Engineer: The binder covers a patch of helices, strands and loops where hydrophobic side chains lie among acidic ones. The target is a nucleotidyltransferase domain-containing protein from Eubacteriales.

Target: MPERIEDLLKLYRAEVENVTESKVKKVILYGSYARGDFRPDSDIDVMILVDTDRAGVSPLEKKICDVTYDFNDEHGTDIMPVVQSNTHFDYWKKADMFYRNVEKDGVVI

Starting binder: NNLSPSERREEKKRRFLQRIGRKFFAIYSDIIQKFLKFSPSEELKEEFIKVMIEILQNPDEVLELQSELEDILDQ

Backbone model:
Amino acid sequence: MPERIEDLLKLYRAEVENVTESKVKKVILYGSYARGDFRPDSDIDVMILVDTDRAGVSPLEKKICDVTYDFNDEHGTDIMPVVQSNTHFDYWKKADMFYRNVEKDGVVI
Amino acid sequence: NNLSPSERREEKKRRFLQRIGRKFFAIYSDIIQKFLKFSPSEELKEEFIKVMIEILQNPDEVLELQSELEDILDQ
Repeated sequence: MPERIEDLLKLYRAEVENVTESKVKKVILYGSYARGDFRPDSDIDVMILVDTDRAGVSPLEKKICDVTYDFNDEHGTDIMPVVQSNTHFDYWKKADMFYRNVEKDGVVI
Repeated sequence: NNLSPSERREEKKRRFLQRIGRKFFAIYSDIIQKFLKFSPSEELKEEFIKVMIEILQNPDEVLELQSELEDILDQ
């Protein structure tokens, strides 16, 4: 992962934690940036695991999507968040190929 | 184009949110396909749709994603 991207993702995590009142459990970089096969036009795939019940995910997702748009606009990045509860991720990571790949290849920010 | 700078920003943001919704849906495509391999009854499909809608809580796109899921499940 490029050092500039790592620094930007640390700033991004801090902004996400602020708007979610610290309900973020993990931010996981996945996809081409985590594997190292990204191109200049690749989006930056992040999974954001929140520590809330199922009903609480949607309001947090809305806040995260709003702050992500503003961050991308300000920094010229293309971060694409996927928001999920931490318990859902833990439940599926043993069985679902996508979640297993995030667990295997992902980089916790 | 006819859009003001603030209208262009709102349209660009709307398109960004749609991209997020589609990526979220793509994550669950494997689960959907595994479910369909069991040839579920119509009653079981209805329960599955309710659960998937709860998981796909993108507030701006829930109805669009629900329609796409129902179309897939009708195959």

Analyst: All structures and binding effects here are model predictions, so experiments might show something different.

Engineer: Does the binder mutation K13→L tighten or loosen the modelled complex?

Analyst: It loosens it. K13, on the binder's first helix, forms a salt bridge with target D66 and rests against Y69. Leucine cannot pair charges, a likely cause, though the variant has no reliable placement.

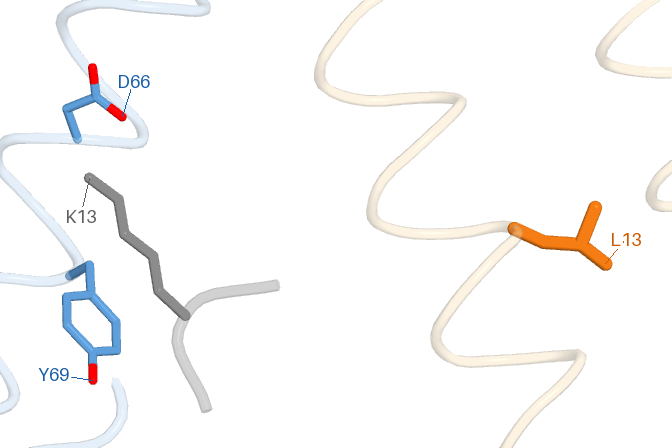
K13→L overlaid on the earlier pose near target D66 and Y69, with the old side chain gray, the new orange and target residues blue. These views use one predicted model apiece and draw its polar contacts as dashes; a bond that most other predictions lack is treated as absent in the text.

Engineer: Does F16→R bind more tightly or more loosely?

Analyst: More loosely, by prediction. F16 lies against target T68, Y69 and M80. The new pose is uncertain, but a charge probably suits this largely nonpolar patch poorly.

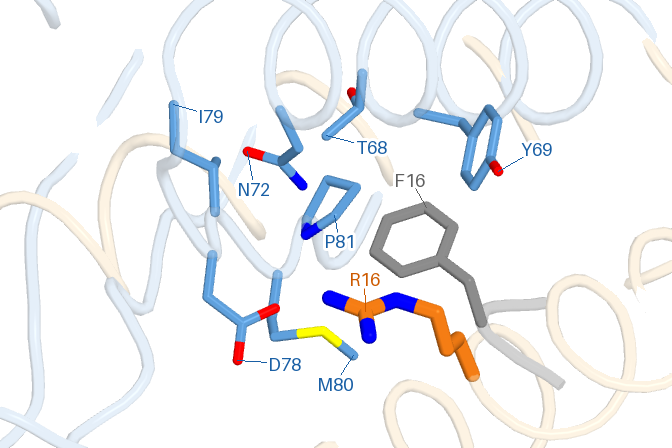
F16→R overlaid on the earlier pose near target T68, Y69 and M80.

Engineer: Does Y28→R favour binding?

Analyst: It disfavours predicted binding. Y28 hydrogen-bonds to target Q84 and leans on H88. Long, charged arginine may fit badly there, though its contacts are unresolved.

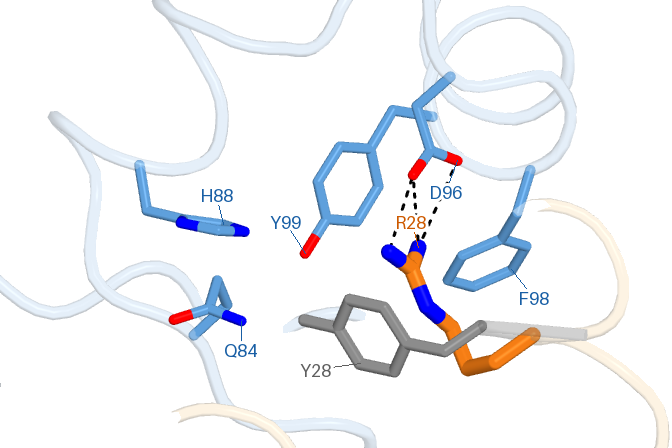
Y28→R near target Q84, H88 and Y99.

Engineer: What does K12→L + S39→E do?

Analyst: It loosens the modelled complex. K12 touches target Y69, while S39, in a binder loop, has no lasting contact. Without a dependable pose or separate variants, neither mutation can take the blame.

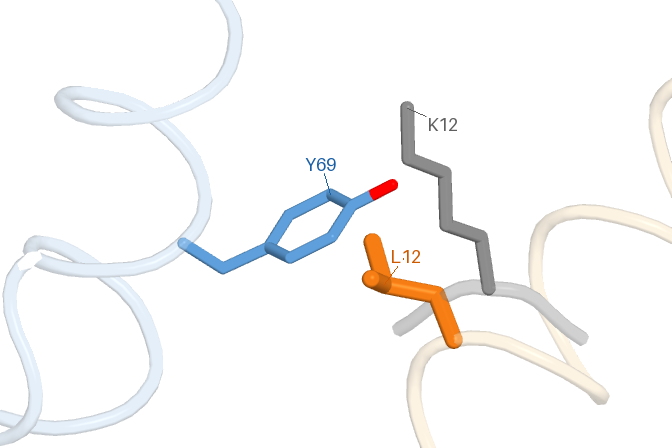
K12→L overlaid on the earlier pose beside target Y69.

Engineer: How does R19→H bind?

Analyst: More loosely in the model, so the start remains the working design. R19 pairs with target D78 and lies against M80. Shorter, mostly neutral histidine probably cannot keep that salt bridge, although its placement is uncertain.

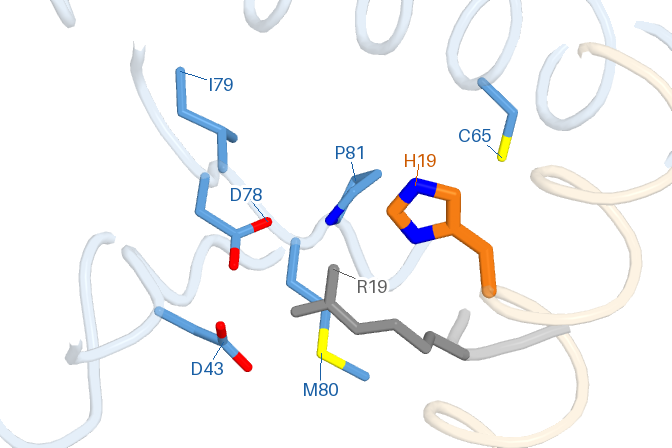
R19→H near target D43, D78 and M80.

Engineer: Is F25→L favourable or unfavourable?

Analyst: It favours predicted binding and enters the working design. Neither side chain steadily touches the target from this first-helix position, but binder F16 gains contact with target C65. The helix may settle differently, an indirect effect.

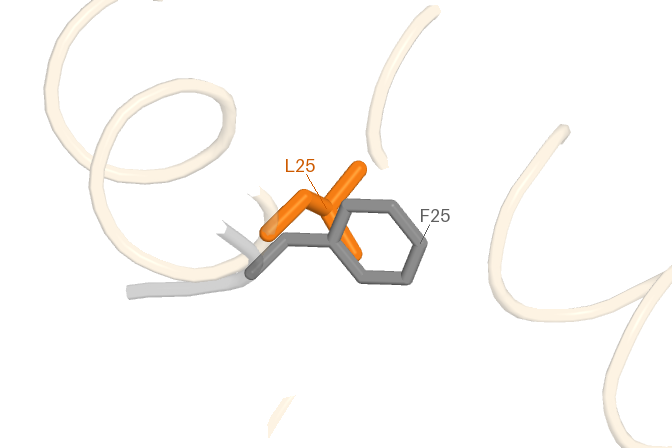
F25→L, with no target residue close enough to draw.

Engineer: Does E70→Q tighten or loosen that complex?

Analyst: It loosens the modelled complex greatly and is set aside. E70, on the binder's third helix, hydrogen-bonds to target Q84. Glutamine removes the charge but can still hydrogen-bond, and no trustworthy pose explains the loss.

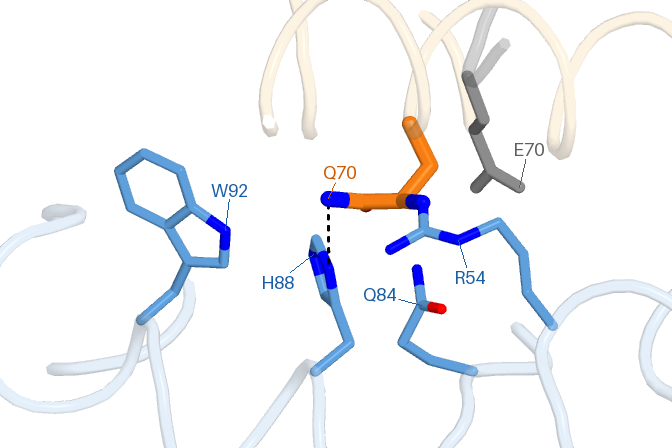
E70→Q near target R54, Q84 and H88.

Engineer: Does Y28→N bind more tightly or more loosely than the working design?

Analyst: More tightly, by prediction, and it is kept. Tyrosine's hydrogen bonds to target Q84 and H88 give way to one with Y99. A smaller neutral residue may fit better, even though binder F16 and K23 lose contact with target C65 and V82, respectively.

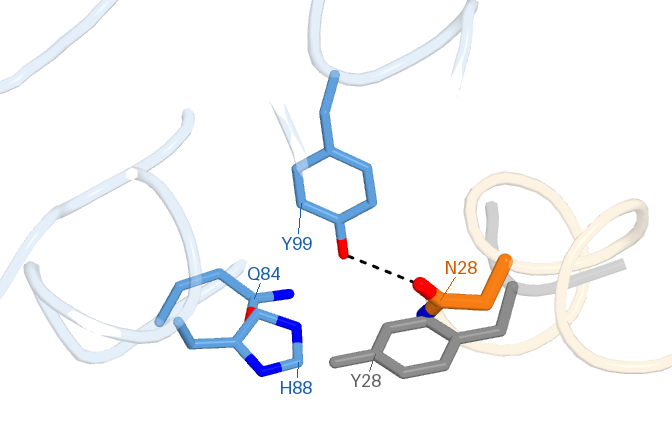
Y28→N near target Q84, H88 and Y99.

Engineer: Comment on I27→F + I31→V.

Analyst: The pair strongly disfavours predicted binding. On the first helix, I27 touches target V82 and F98, and phenylalanine adds Y30, M47, Y99 and V102. Valine loses I31's hold on target W92, D96 and Y99. Crowding at 27 or lost packing at 31 could be responsible; this step cannot separate them.

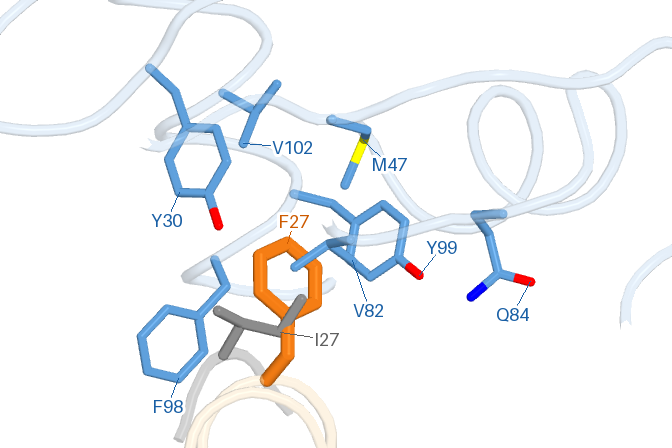
I27→F among target Y30, M47, V82, F98, Y99 and V102.

Engineer: What does F48→A + E70→Q do to the complex?

Analyst: It tightens the modelled complex, and both mutations carry forward. Binder position 70 trades a salt bridge with target R54 for packing against R54 and H88 and a hydrogen bond to H88. Position 48, on the second helix, has no steady target contact either way. E70→Q alone fares badly while the binder has Y28, so the difference could reflect A48, N28 or both.

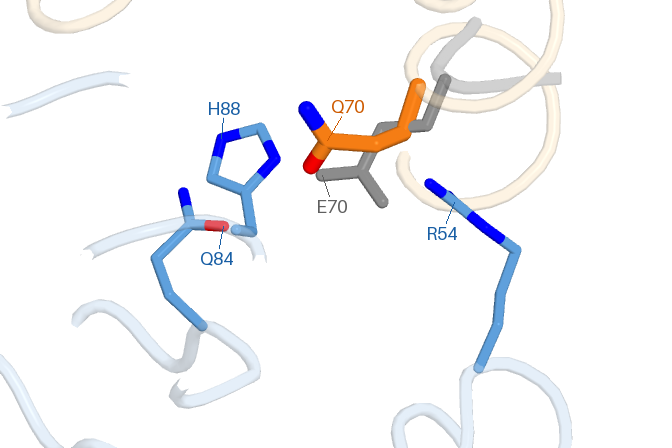
E70→Q beside target R54, Q84 and H88.

Engineer: Is binding tighter or looser with R19→Y?

Analyst: Looser, by prediction. Tyrosine still lies against target M80 but gives up salt bridges to D43 and D78. Together with the histidine result, this suggests that positive charge matters here.

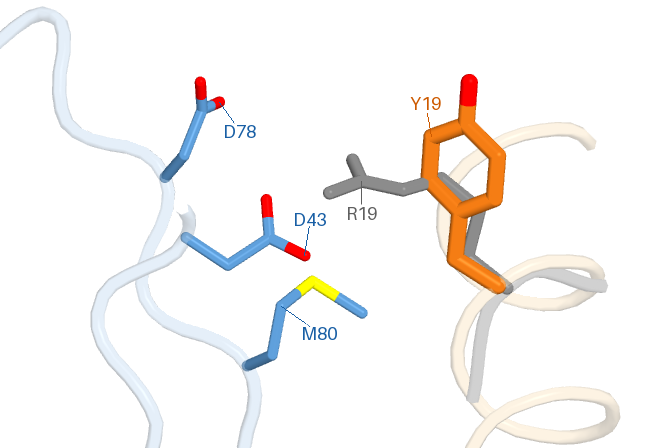
R19→Y near target D43, D78 and M80.

Engineer: Does E64→W favour binding?

Analyst: It strongly disfavours computed binding. Neither residue steadily touches the target from this third-helix position. Elsewhere some packing appears and some vanishes, and binder D74 loses its salt bridge to target R54. The helix may shift, but the contacts do not clearly explain so large a loss.

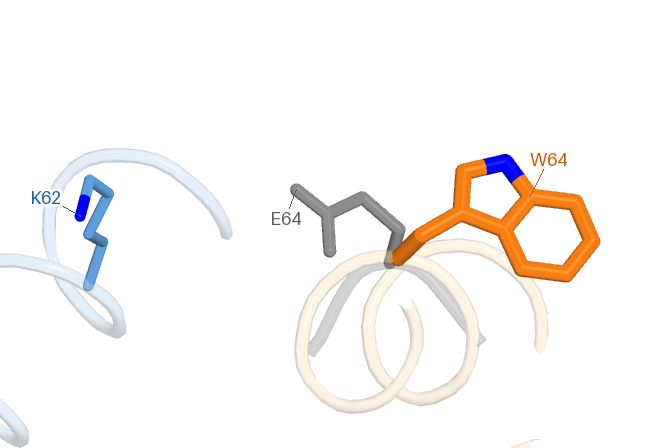
E64→W near target K62.

Engineer: Does I31→R + L63→F tighten or loosen the complex?

Analyst: Neither; predicted binding is about the same, and the working design stays. Arginine keeps only target W92 among I31's partners. On the third helix, F63 retains leucine's packing against target E61, K62 and C65 and adds a backbone hydrogen bond to S58. A gain may offset a loss, or both may matter little.

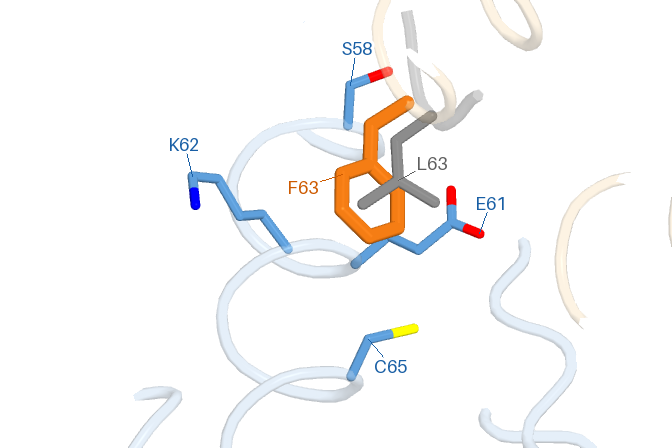
L63→F near target S58, E61, K62 and C65.

Engineer: How does N28→L compare with the working design?

Analyst: It is predicted to bind about as well, so N28 stays. Leucine only grazes target Q84, H88 and Y99, and the hydrogen bond to Y99 disappears. Asparagine's advantage over tyrosine may therefore owe more to size than to that bond.

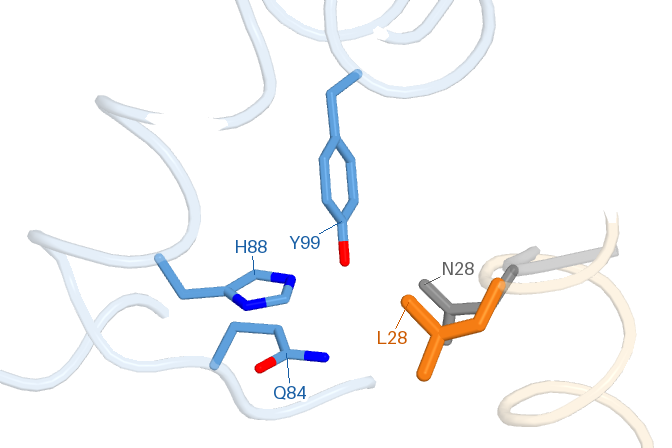
N28→L near target Q84, H88 and Y99.

Engineer: Comment on I31→F.

Analyst: It strongly disfavours predicted binding. The ring touches target W92 but loses D96 and Y99, and binder N28 no longer bonds to Y99. Phenylalanine is hydrophobic too, so shape is the likelier problem.

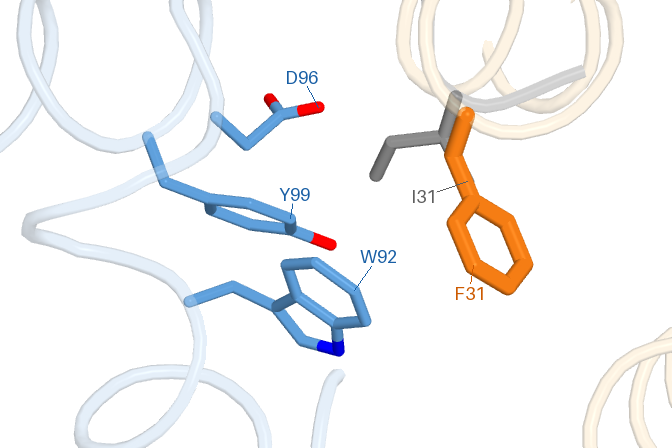
I31→F near target W92, D96 and Y99.

Engineer: What does I20→F do?

Analyst: It loosens the modelled complex. I20, on the first helix, sits against target C65 and P81. Phenylalanine keeps P81 and reaches E61 and M80 but leaves C65, as does binder L63. Binder K23 also loses its salt bridge to target D43, suggesting that the ring displaces its neighbours.

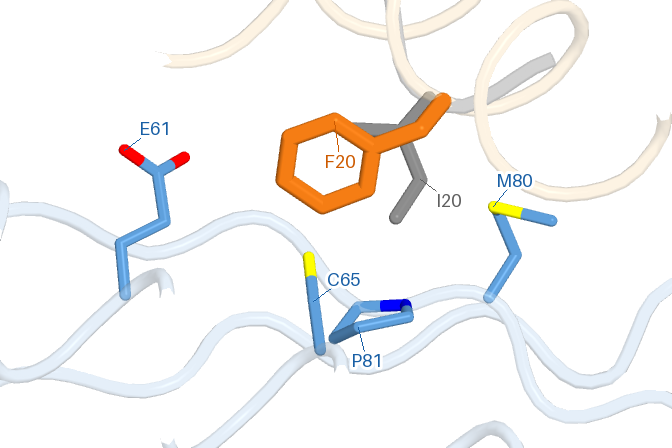
I20→F near target E61, C65, M80 and P81.

Engineer: Does I31→S bind more tightly or more loosely?

Analyst: More loosely, by prediction. Serine merely brushes target D96 and loses W92 and Y99. It is probably too short to cover those aromatic rings.

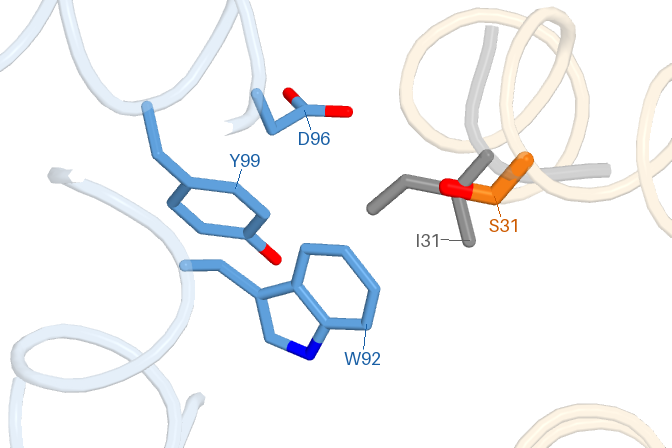
I31→S near target W92, D96 and Y99.

Engineer: Which design ranks highest overall?

Analyst: The one carrying F25→L + Y28→N + F48→A + E70→Q. Its predicted binding is far better than the start's, and its interface is modelled with confidence.

Final binder: NNLSPSERREEKKRRFLQRIGRKFLAINSDIIQKFLKFSPSEELKEEAIKVMIEILQNPDEVLELQSELQDILDQ

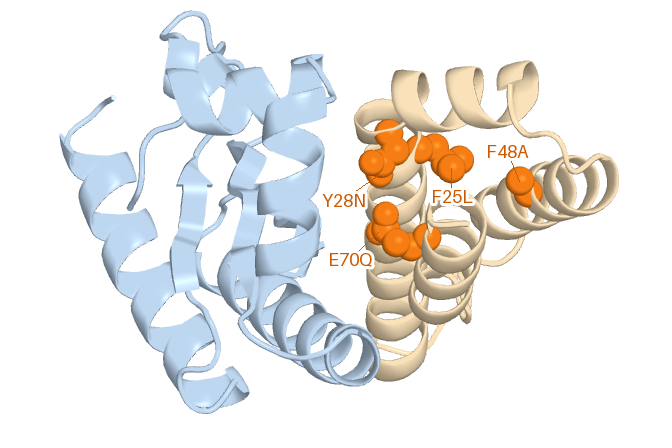
The final complex, with the target pale blue, the binder pale orange and side chains that differ from the start as orange spheres.

Engineer: What does this target want from a binder?

Analyst: The predictions favour a hydrophobic stripe along the first helix: aromatic F16 against target Y69 and M80, I20 against C65 and P81, I27 against V82 and F98, and I31 against W92 and Y99. Positive side chains flank it, with binder R9, K13, R19 and K23 meeting target D70, D66, D78, D43 and D45.

They also favour a modest, uncharged residue at binder position 28, leucine at 25, and A48 together with Q70. On the third helix, L63 covers target E61, K62 and C65, while binder D71 and D74 pair with target R54.

The predictions argue against removing the positive charge at binder position 13 or 19, placing arginine at 16 or 28, shrinking 31 to serine, or putting bulky rings at 20, 31 or 64.